# Minibinder mutations against a Sutterella acetyltransferase

A loop tryptophan, the only one in the binding site, stood out among the strands and loops that this helical minibinder faced. The target was the ribosomal-protein-alanine acetyltransferase of Sutterella. All structures and outcomes here were computed predictions about the interface, not measurements.

Target sequence: MRAGSPTIRPMTADDLDEVARLEHEVEVTPWSCSGFEDALTHHRRAVVLEDEGRIAAWAVLMPVVDETELLILGTAKAAQRKGFATALMRHEVDCARADGMVRMHLEVRASNAPAIGLYEKLGFERVGLRKGYYLVDGQREDAVLMCLEITKNGGEDAR

Starting binder, 65 residues: MSENLRKYFEIQAILRQLRGEIQEAKRRGDEGAARTLQRLWERLLEYQDEIYEKIKEEAERRRQQ

Co-folded model of the target and the binder:
């Protein structure tokens, strides 16, 4: 059990510079500050997890009617391997269920085994593949498509 | 899944790929390509918002029927 309870709250404009900086430290194709700003203005749900007054994790989701997609999930370099990504995802799955969502979708680089492992532990299943979808340093990599079926009794599924 | 809902998610998949293409163009110094792709990004995001509104209208009509 982690000491103290981290706080999950909406991302705000005041967070954008810090989230973009933290994102740049950990992501292969990081979102820019303007990318996160777009999330605040274009029907996305953007959240941060704070631990000890510092942003430790962030997520952006795109809910529409009864389905949602996780667009980005990140953990600050200094906060990795402390369960913050899992905690944020469990919280967001619970919020999605309360909002009437029946599925959460995501896409992840095929080589990103840690993220795929995290999503599988949360109950996501692989549902497809986009060949050559990601372009990094002139090389293409497949995207694995994953989906979580969200049930009305999510407490039993959200361990 | 309705046609508009499918379009909404398909546009998101395109936007994700386009973000990578813009970043790659910038890294290789191709500012003309980056600018052209950024304009496409902006148009697609606007179009996705229009589709969002259509999806809301469709959902409201179904609720009233």
């Amino acid at each position: 059990m982690r000491a103290g309870s981290p706080t999950i709250r909406p991302m705000t404009a005041d967070d954008l510079d810090e989230v973009a900086r933290l994102e740049h430290e950990v992501e292969v194709t990081p979102w820019s500050c303007s990318g996160f700003e777009d999330a605040l203005t274009h029907h996305r749900r953007a959240v941060v997890l704070e631990d000890e007054g510092r942003i430790a994790a962030w997520a952006v989701l795109m809910p529409v009617v009864d389905e949602t997609e996780l667009l980005i999930l990140g953990t600050a370099k200094a906060a990795q391997r402390k369960g913050f990504a899992t905690a944020l995802m469990r919280h967001e799955v619970d919020c999605a269920r309360a909002d009437g969502m029946v599925r959460m979708h995501l896409e992840v680089r095929a080589s990103n085994a840690p993220a795929i492992g995290l999503y599988e532990k949360l109950g996501f299943e692989r549902v497809g593949l986009r060949k050559g979808y990601y372009l990094v340093d002139g090389q293409r990599e497949d995207a694995v498509l994953m989906c979580l079926e969200i049930t009305k009794n999510g407490g039993e599924d959200a361990r | 899944m309705s046609e508009n809902l499918r379009k909404y998610f398909e546009i998101q998949a395109i936007l994700r790929q386009l973000r990578g293409e813009i970043q790659e163009a910038k890294r290789r110094g191709d500012e003309g390509a980056a600018r052209t792709l950024q304009r496409l990004w902006e148009r697609l995001l606007e179009y996705q918002d229009e589709i969002y509104e259509k999806i809301k209208e469709e959902a409201e009509r179904r609720r009233q029927q």

Each variant was built on and compared with the best design up to that point, called the reference. All mutations were in the binder.

## R16N and G20N

The model indicated that R16N with G20N strengthened the interface. In helix 1, N16 replaced arginine's salt bridges to target E69 and E107 with hydrogen bonds. Where glycine had only grazed target L135, N20 packed against target Y134 and L135 and hydrogen-bonded to the L135 backbone. The pair was carried forward as the reference, with neither mutation tested alone.

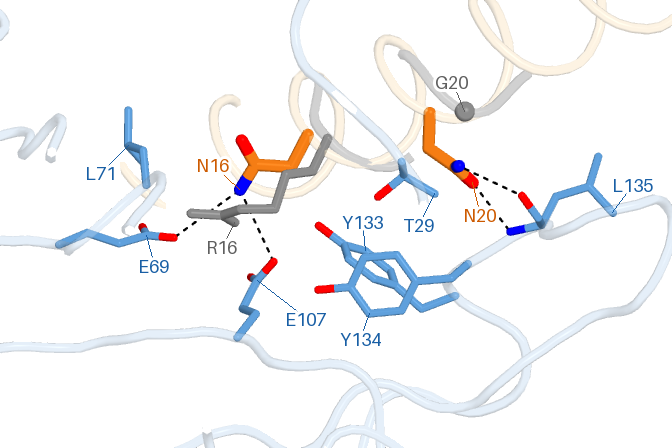
R16N and G20N near target E69, E107, Y134 and L135, with old side chains gray, new ones orange and target residues blue. Here and below, any dashes link polar atoms that lie close in one sampled model; the text counts only contacts that most of the models share.

## F9M and D49L

For F9M with D49L, the predicted outcome was a large loss of affinity. Binder F9 had covered target strand residues M62, V64 and E67, whereas methionine lay against target H105. In helix 2, L49 gave up aspartate's hydrogen bond to target H42. Losing either the ring or the polar contact could have been costly.

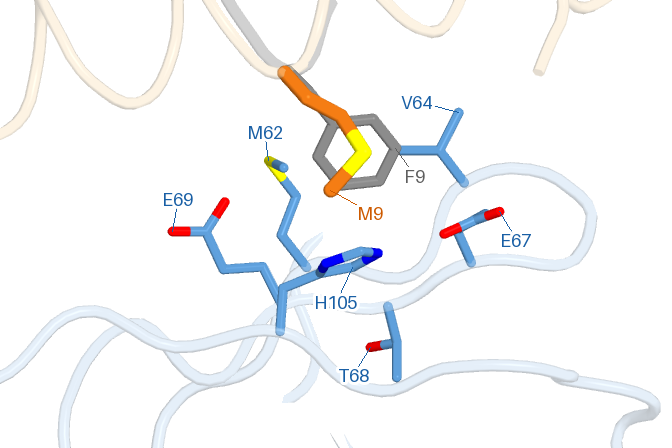
F9M beside target M62, V64, E67 and H105.

## R19N, R27E and L45I

R19N, R27E and L45I brought a large computed loss in complex formation. Binder N19 still touched target W31, and I45 kept leucine's contacts with target D38 and H42. R27E, however, turned a salt bridge with target D137 into a meeting of negative charges, making repulsion a plausible contributor.

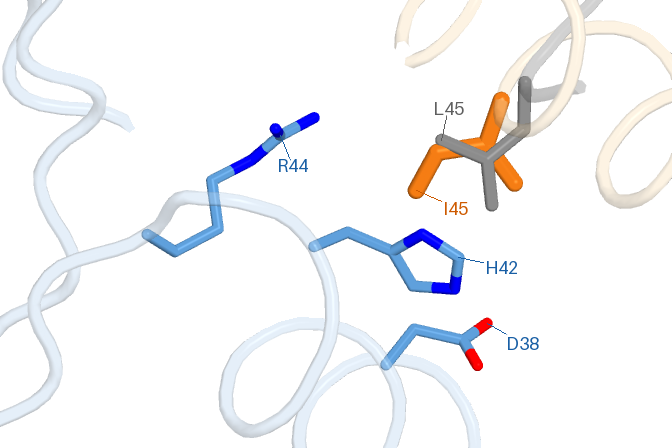
L45I beside target D38, H42 and R44.

## Y8V and L15W

In the Y8V and L15W variant, the modelled interaction was greatly weakened. Binder Y8 had spanned target M62 and V64, but the smaller valine reached only M62. Binder W15 gained packing against target W31, while N16 lost its hydrogen bond to target E107. The new aromatic contact apparently could not make up for the losses.

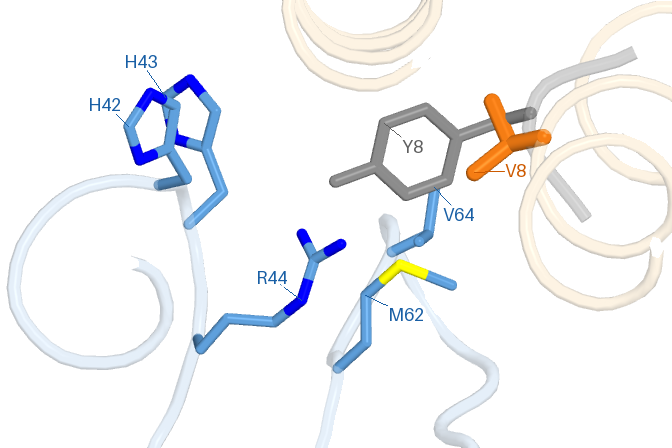
Y8V near target R44, M62 and V64.

## F9N, Q12F and E24W

According to the model, F9N, Q12F and E24W severely weakened the interface. They removed the ring lying on target M62 and V64, the glutamine bonded to target R44, and the glutamate bonded to the backbone of target D137. The variant could not be placed reliably, so its new contacts were unknown.

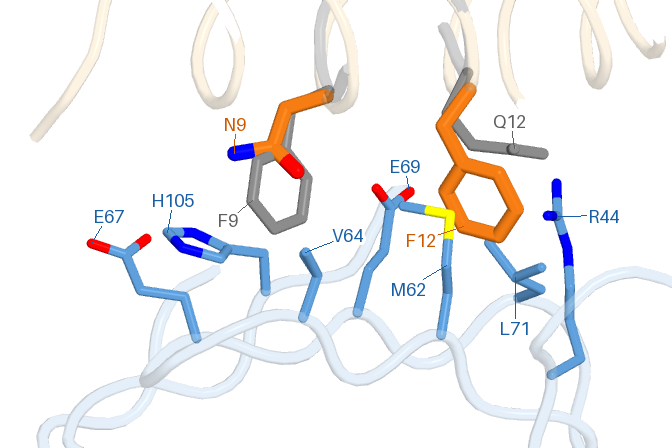
Q12F and F9N laid onto the reference pose, near target R44, M62, V64 and L71.

## A13M and D49A

The prediction for A13M with D49A was a steep drop in affinity. Binder A13 had hydrogen-bonded through its backbone to target Y133; methionine packed against that tyrosine instead. Binder A49 lost the hold on target H42, and the pose shifted. Added bulk in helix 1, a missing anchor in helix 2, or both may have moved it.

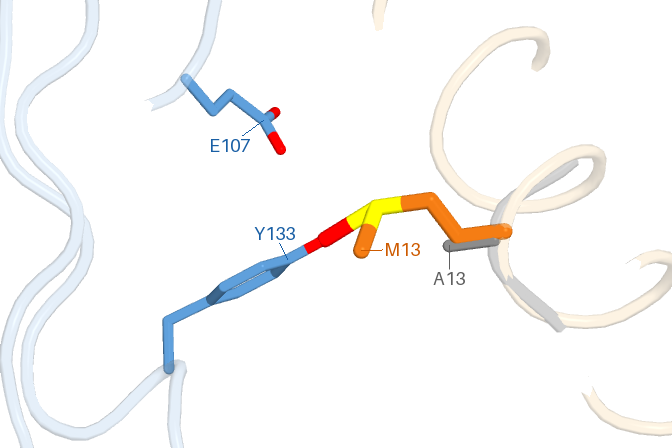
A13M near target E107 and Y133, with the old binder laid onto the new pose.

## L5Q, Q12G and K56E

The computed consequence of L5Q, Q12G and K56E was a gain in complex formation. Binder L5 had packed against target V64, and glutamine offered a hydrogen bond to the nearby acidic target D66. Binder G12 surrendered a hydrogen bond to target R44, but binder Y8 picked one up, perhaps using the vacated space. Binder E56 brushed target V65, where lysine had made no steady contact. This variant became the reference.

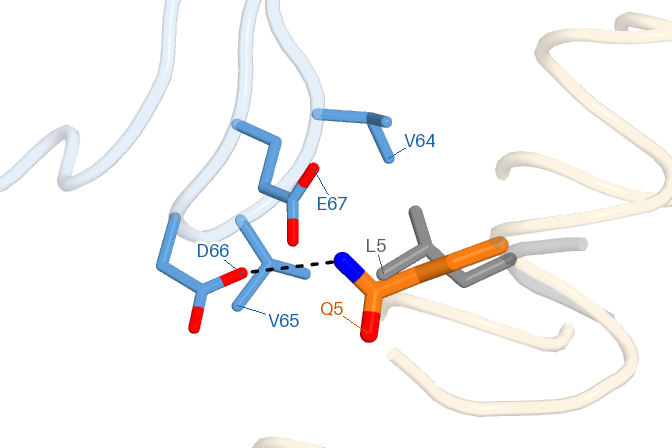
L5Q beside target V64, V65, D66 and E67.

## Y8H, G12N and Q48N

With Y8H, G12N and Q48N, the predicted interaction was weakened. Binder Y8 and Q48 had both hydrogen-bonded to target R44, and their shorter replacements may have been unable to reach it. The binder took a different pose, in which none of the mutated residues held a steady contact.

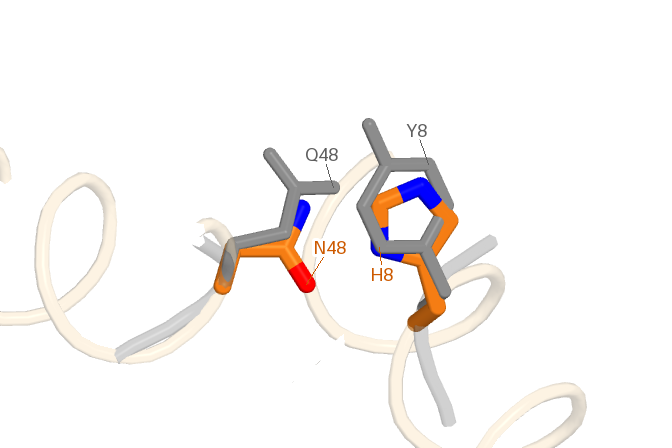
Y8H and Q48N, with the old binder laid onto the new pose and no target residue close enough to draw.

## F9H and N20D

The model found that F9H with N20D weakened the interface. Histidine put a more polar ring where F9 had covered the target's strands, and aspartate removed the amide bonded to the backbone of target L135. The binder sat differently, with neither new residue steadily engaged.

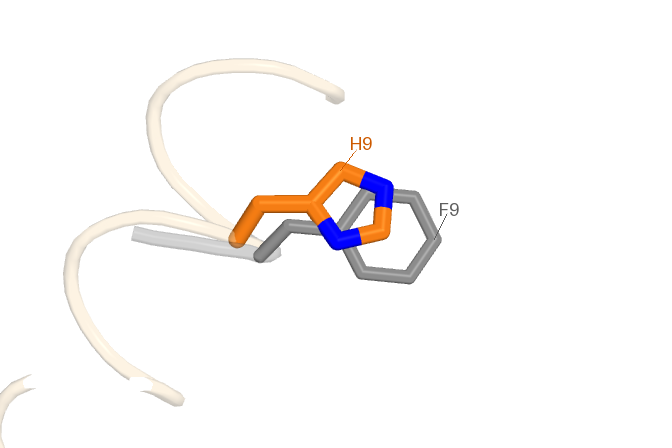
F9H, with the old binder laid onto the new pose and no target residue within drawing range.

## Q17N, R19Y and E21D

For Q17N, R19Y and E21D, a loss of affinity was predicted. Binder Q17 had bonded to the backbone of target Y133, and R19 to that of target T29 and P30. In the variant's different pose, neither replacement kept a steady contact. Binder D21 formed a salt bridge with target R44, whereas glutamate had paired with target R140.

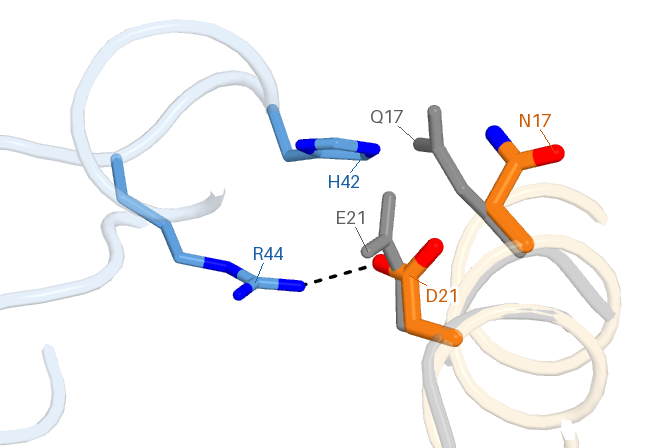
E21D and Q17N with target H42 and R44, the old binder laid onto the new pose.

## F9Q and N20V

F9Q and N20V led to a computed loss in complex formation. The pose changed, and both the ring's packing around target M62 and the amide's bond to target L135 disappeared without replacement at those positions. Flexible, polar glutamine was probably a poor substitute for a broad hydrophobic face.

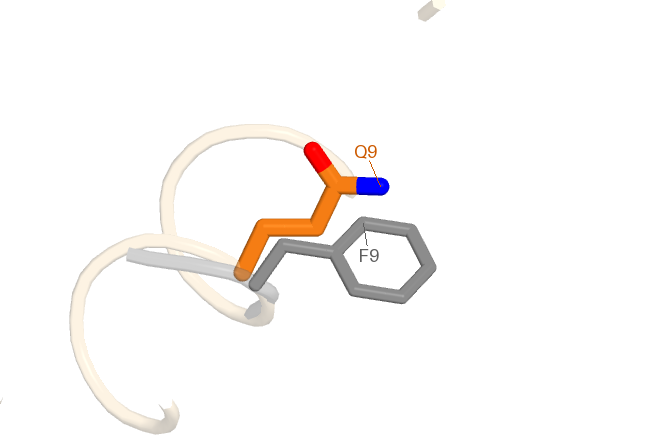
F9Q, with the old binder laid onto the new pose and no target residue near enough to show.

## Q17F, R19Q and Q48M

In the Q17F, R19Q and Q48M variant, the modelled interaction was much weaker. Binder F17 packed against target Y133 and R140 but could not keep the backbone hydrogen bond. Binder Q19 bonded to target S32 in place of T29 and P30, and M48 lost the bond to target R44. The added packing seemed a poor trade for these polar contacts.

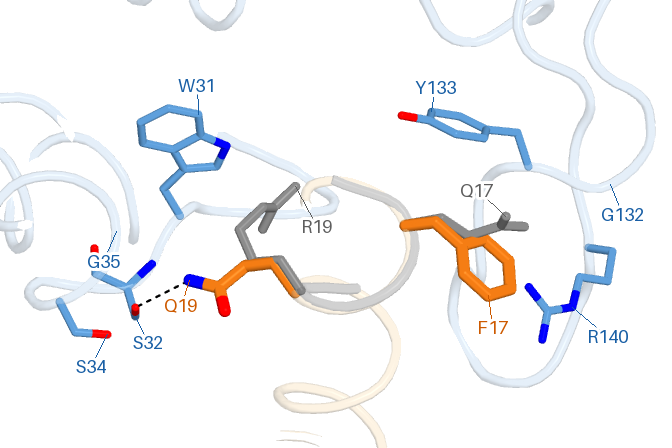
Q17F and R19Q near target W31, S32, Y133 and R140.

## Y8D, F9R and Q48V

The model showed Y8D, F9R and Q48V sharply weakening the interface. Charges replaced both rings over target M62 and V64, and both side chains bonded to target R44 were gone. No dependable pose emerged, so a mismatch with that hydrophobic patch remained an inference.

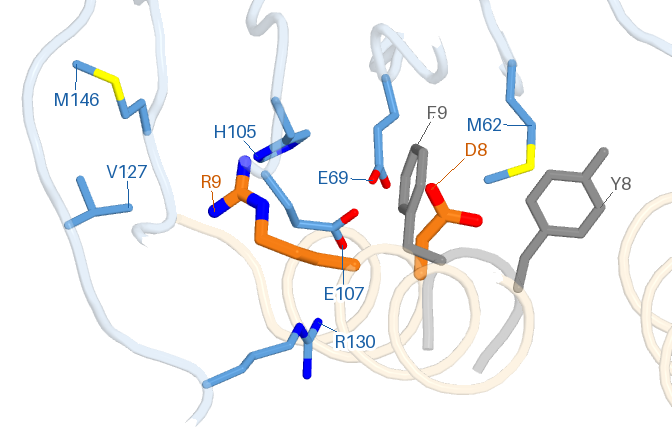
F9R and Y8D laid onto the reference pose, with target M62, E69, H105 and E107.

## N20G and Q23N

For N20G with Q23N, predicted affinity was about unchanged. Binder G20 lost the hydrogen bond to the backbone of target L135, and N23 lost the one to target P30, leaving only glancing contacts. Those bonds appeared dispensable in this setting, and the contacts did not explain why. The reference kept N20 and Q23.

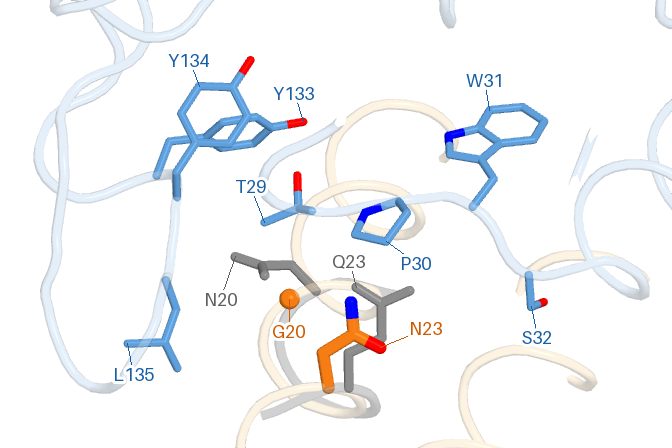
N20G and Q23N near target T29, P30, Y134 and L135.

## Q23Y, E24D and D49I

The modelled consequence of Q23Y, E24D and D49I was a loss in complex formation. The new residues all packed against the target: Y23 at T29 and P30, D24 at L135, and I49 at H42. Yet hydrogen bonds to target H42 and to the backbone of target P30, D137 and G138 were lost. Aspartate kept the charge at position 24 but probably lacked the reach.

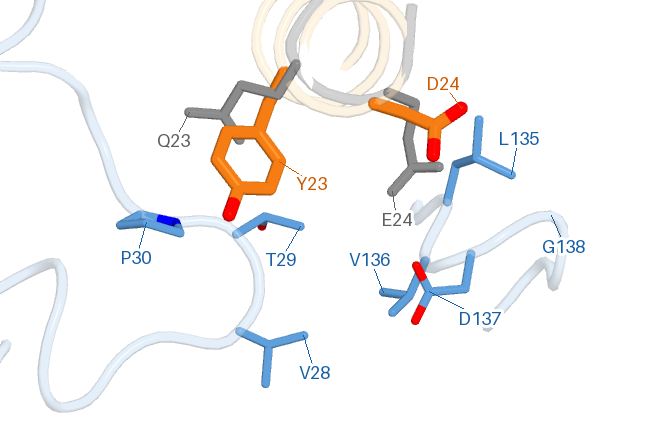
E24D and Q23Y near target T29, P30, L135 and D137.

## G12F, N16Y and N20F

With G12F, N16Y and N20F, the predicted interaction was greatly weakened. Each ring found target partners: F12 met M62 and L71, Y16 met W31 and Y133, and F20 met T29, Y134 and L135. However, the asparagines' hydrogen bonds vanished, as did those from binder Q17 to target Y133 and binder Q23 to target P30. The combined bulk may have disturbed the fit of helix 1.

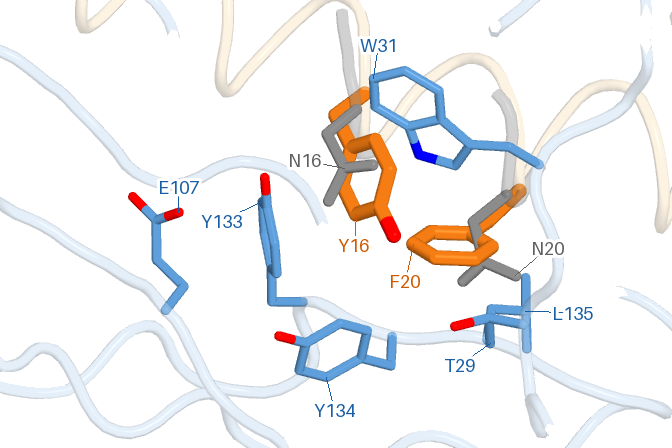
N20F and N16Y among target T29, W31, Y133, Y134 and L135.

## E24F and Y52V

The model indicated that E24F with Y52V weakened the interface substantially. Binder F24 lay against target L135, D137 and G138 without glutamate's backbone hydrogen bonds. Binder V52 kept target H43 but no longer reached target V64, and binder Y8 lost its bond to target R44. Any relief from removing a negative charge near target D137 was apparently outweighed.

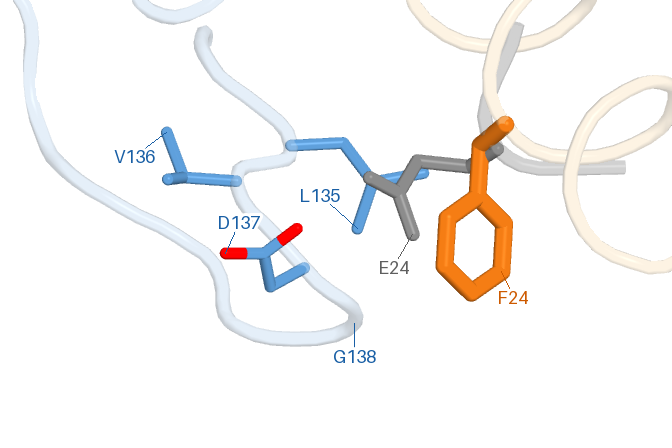
E24F beside target L135, V136, D137 and G138.

## W41K and I55A

For W41K with I55A, the predicted outcome was a gain of affinity. In helix 2, lysine replaced tryptophan's packing against target D38 with a salt bridge, plausibly a better match for a carboxylate. Alanine gave up most of isoleucine's contact with target V64, but hydrogen bonds appeared from binder Y8 and E53 to target H43 and from binder E56 to the backbone of target V65. The smaller residue may have let the helix settle. Both mutations were kept.

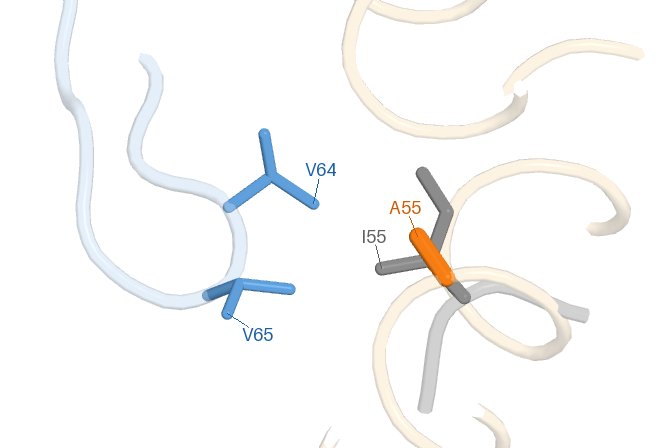
I55A beside target V64 and V65.

## L5Q, Q12G, R16N, G20N, W41K, I55A and K56E together

This last reference was the best design overall, with a confidently modelled interface and predicted binding far better than that of the starting binder.

Final sequence: MSENQRKYFEIGAILNQLRNEIQEAKRRGDEGAARTLQRLKERLLEYQDEIYEKAEEEAERRRQQ

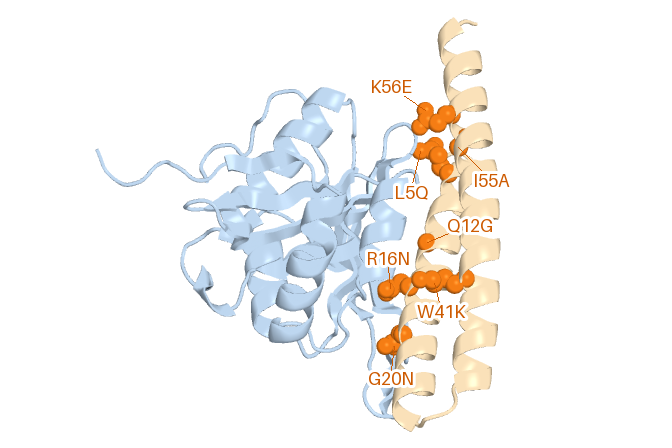
The final complex, with the target pale blue, the binder pale orange and side chains that differ from the start as orange spheres.

## What the predictions favored

Because mutations came in groups, preferences at single positions were inferred. The predictions favored aromatic residues at binder positions 8, 9 and 52, around target M62 and V64. Every variant that replaced one of them fared worse.

Along the rest of helix 1, they favored polar side chains with enough reach: Q17, R19 and E24 for the target's backbone, E21 for target R140, and R27 for target D137. Glutamine at position 5 and compact residues at 12, 13 and 16 suited the best design, while N20 and Q23 could be shortened together with little predicted effect. On helix 2, the favored set was K41 opposite target D38, Q48 bonding to target R44, D49 bonding to target H42, and a small residue at 55 next to E56.

The changes to avoid, on these predictions, were stripping the rings from the hydrophobic patch, placing an acid at position 27, crowding the middle of helix 1 with large side chains, and exchanging the hydrogen bonds at 17, 24, 48 and 49 for hydrophobic contact.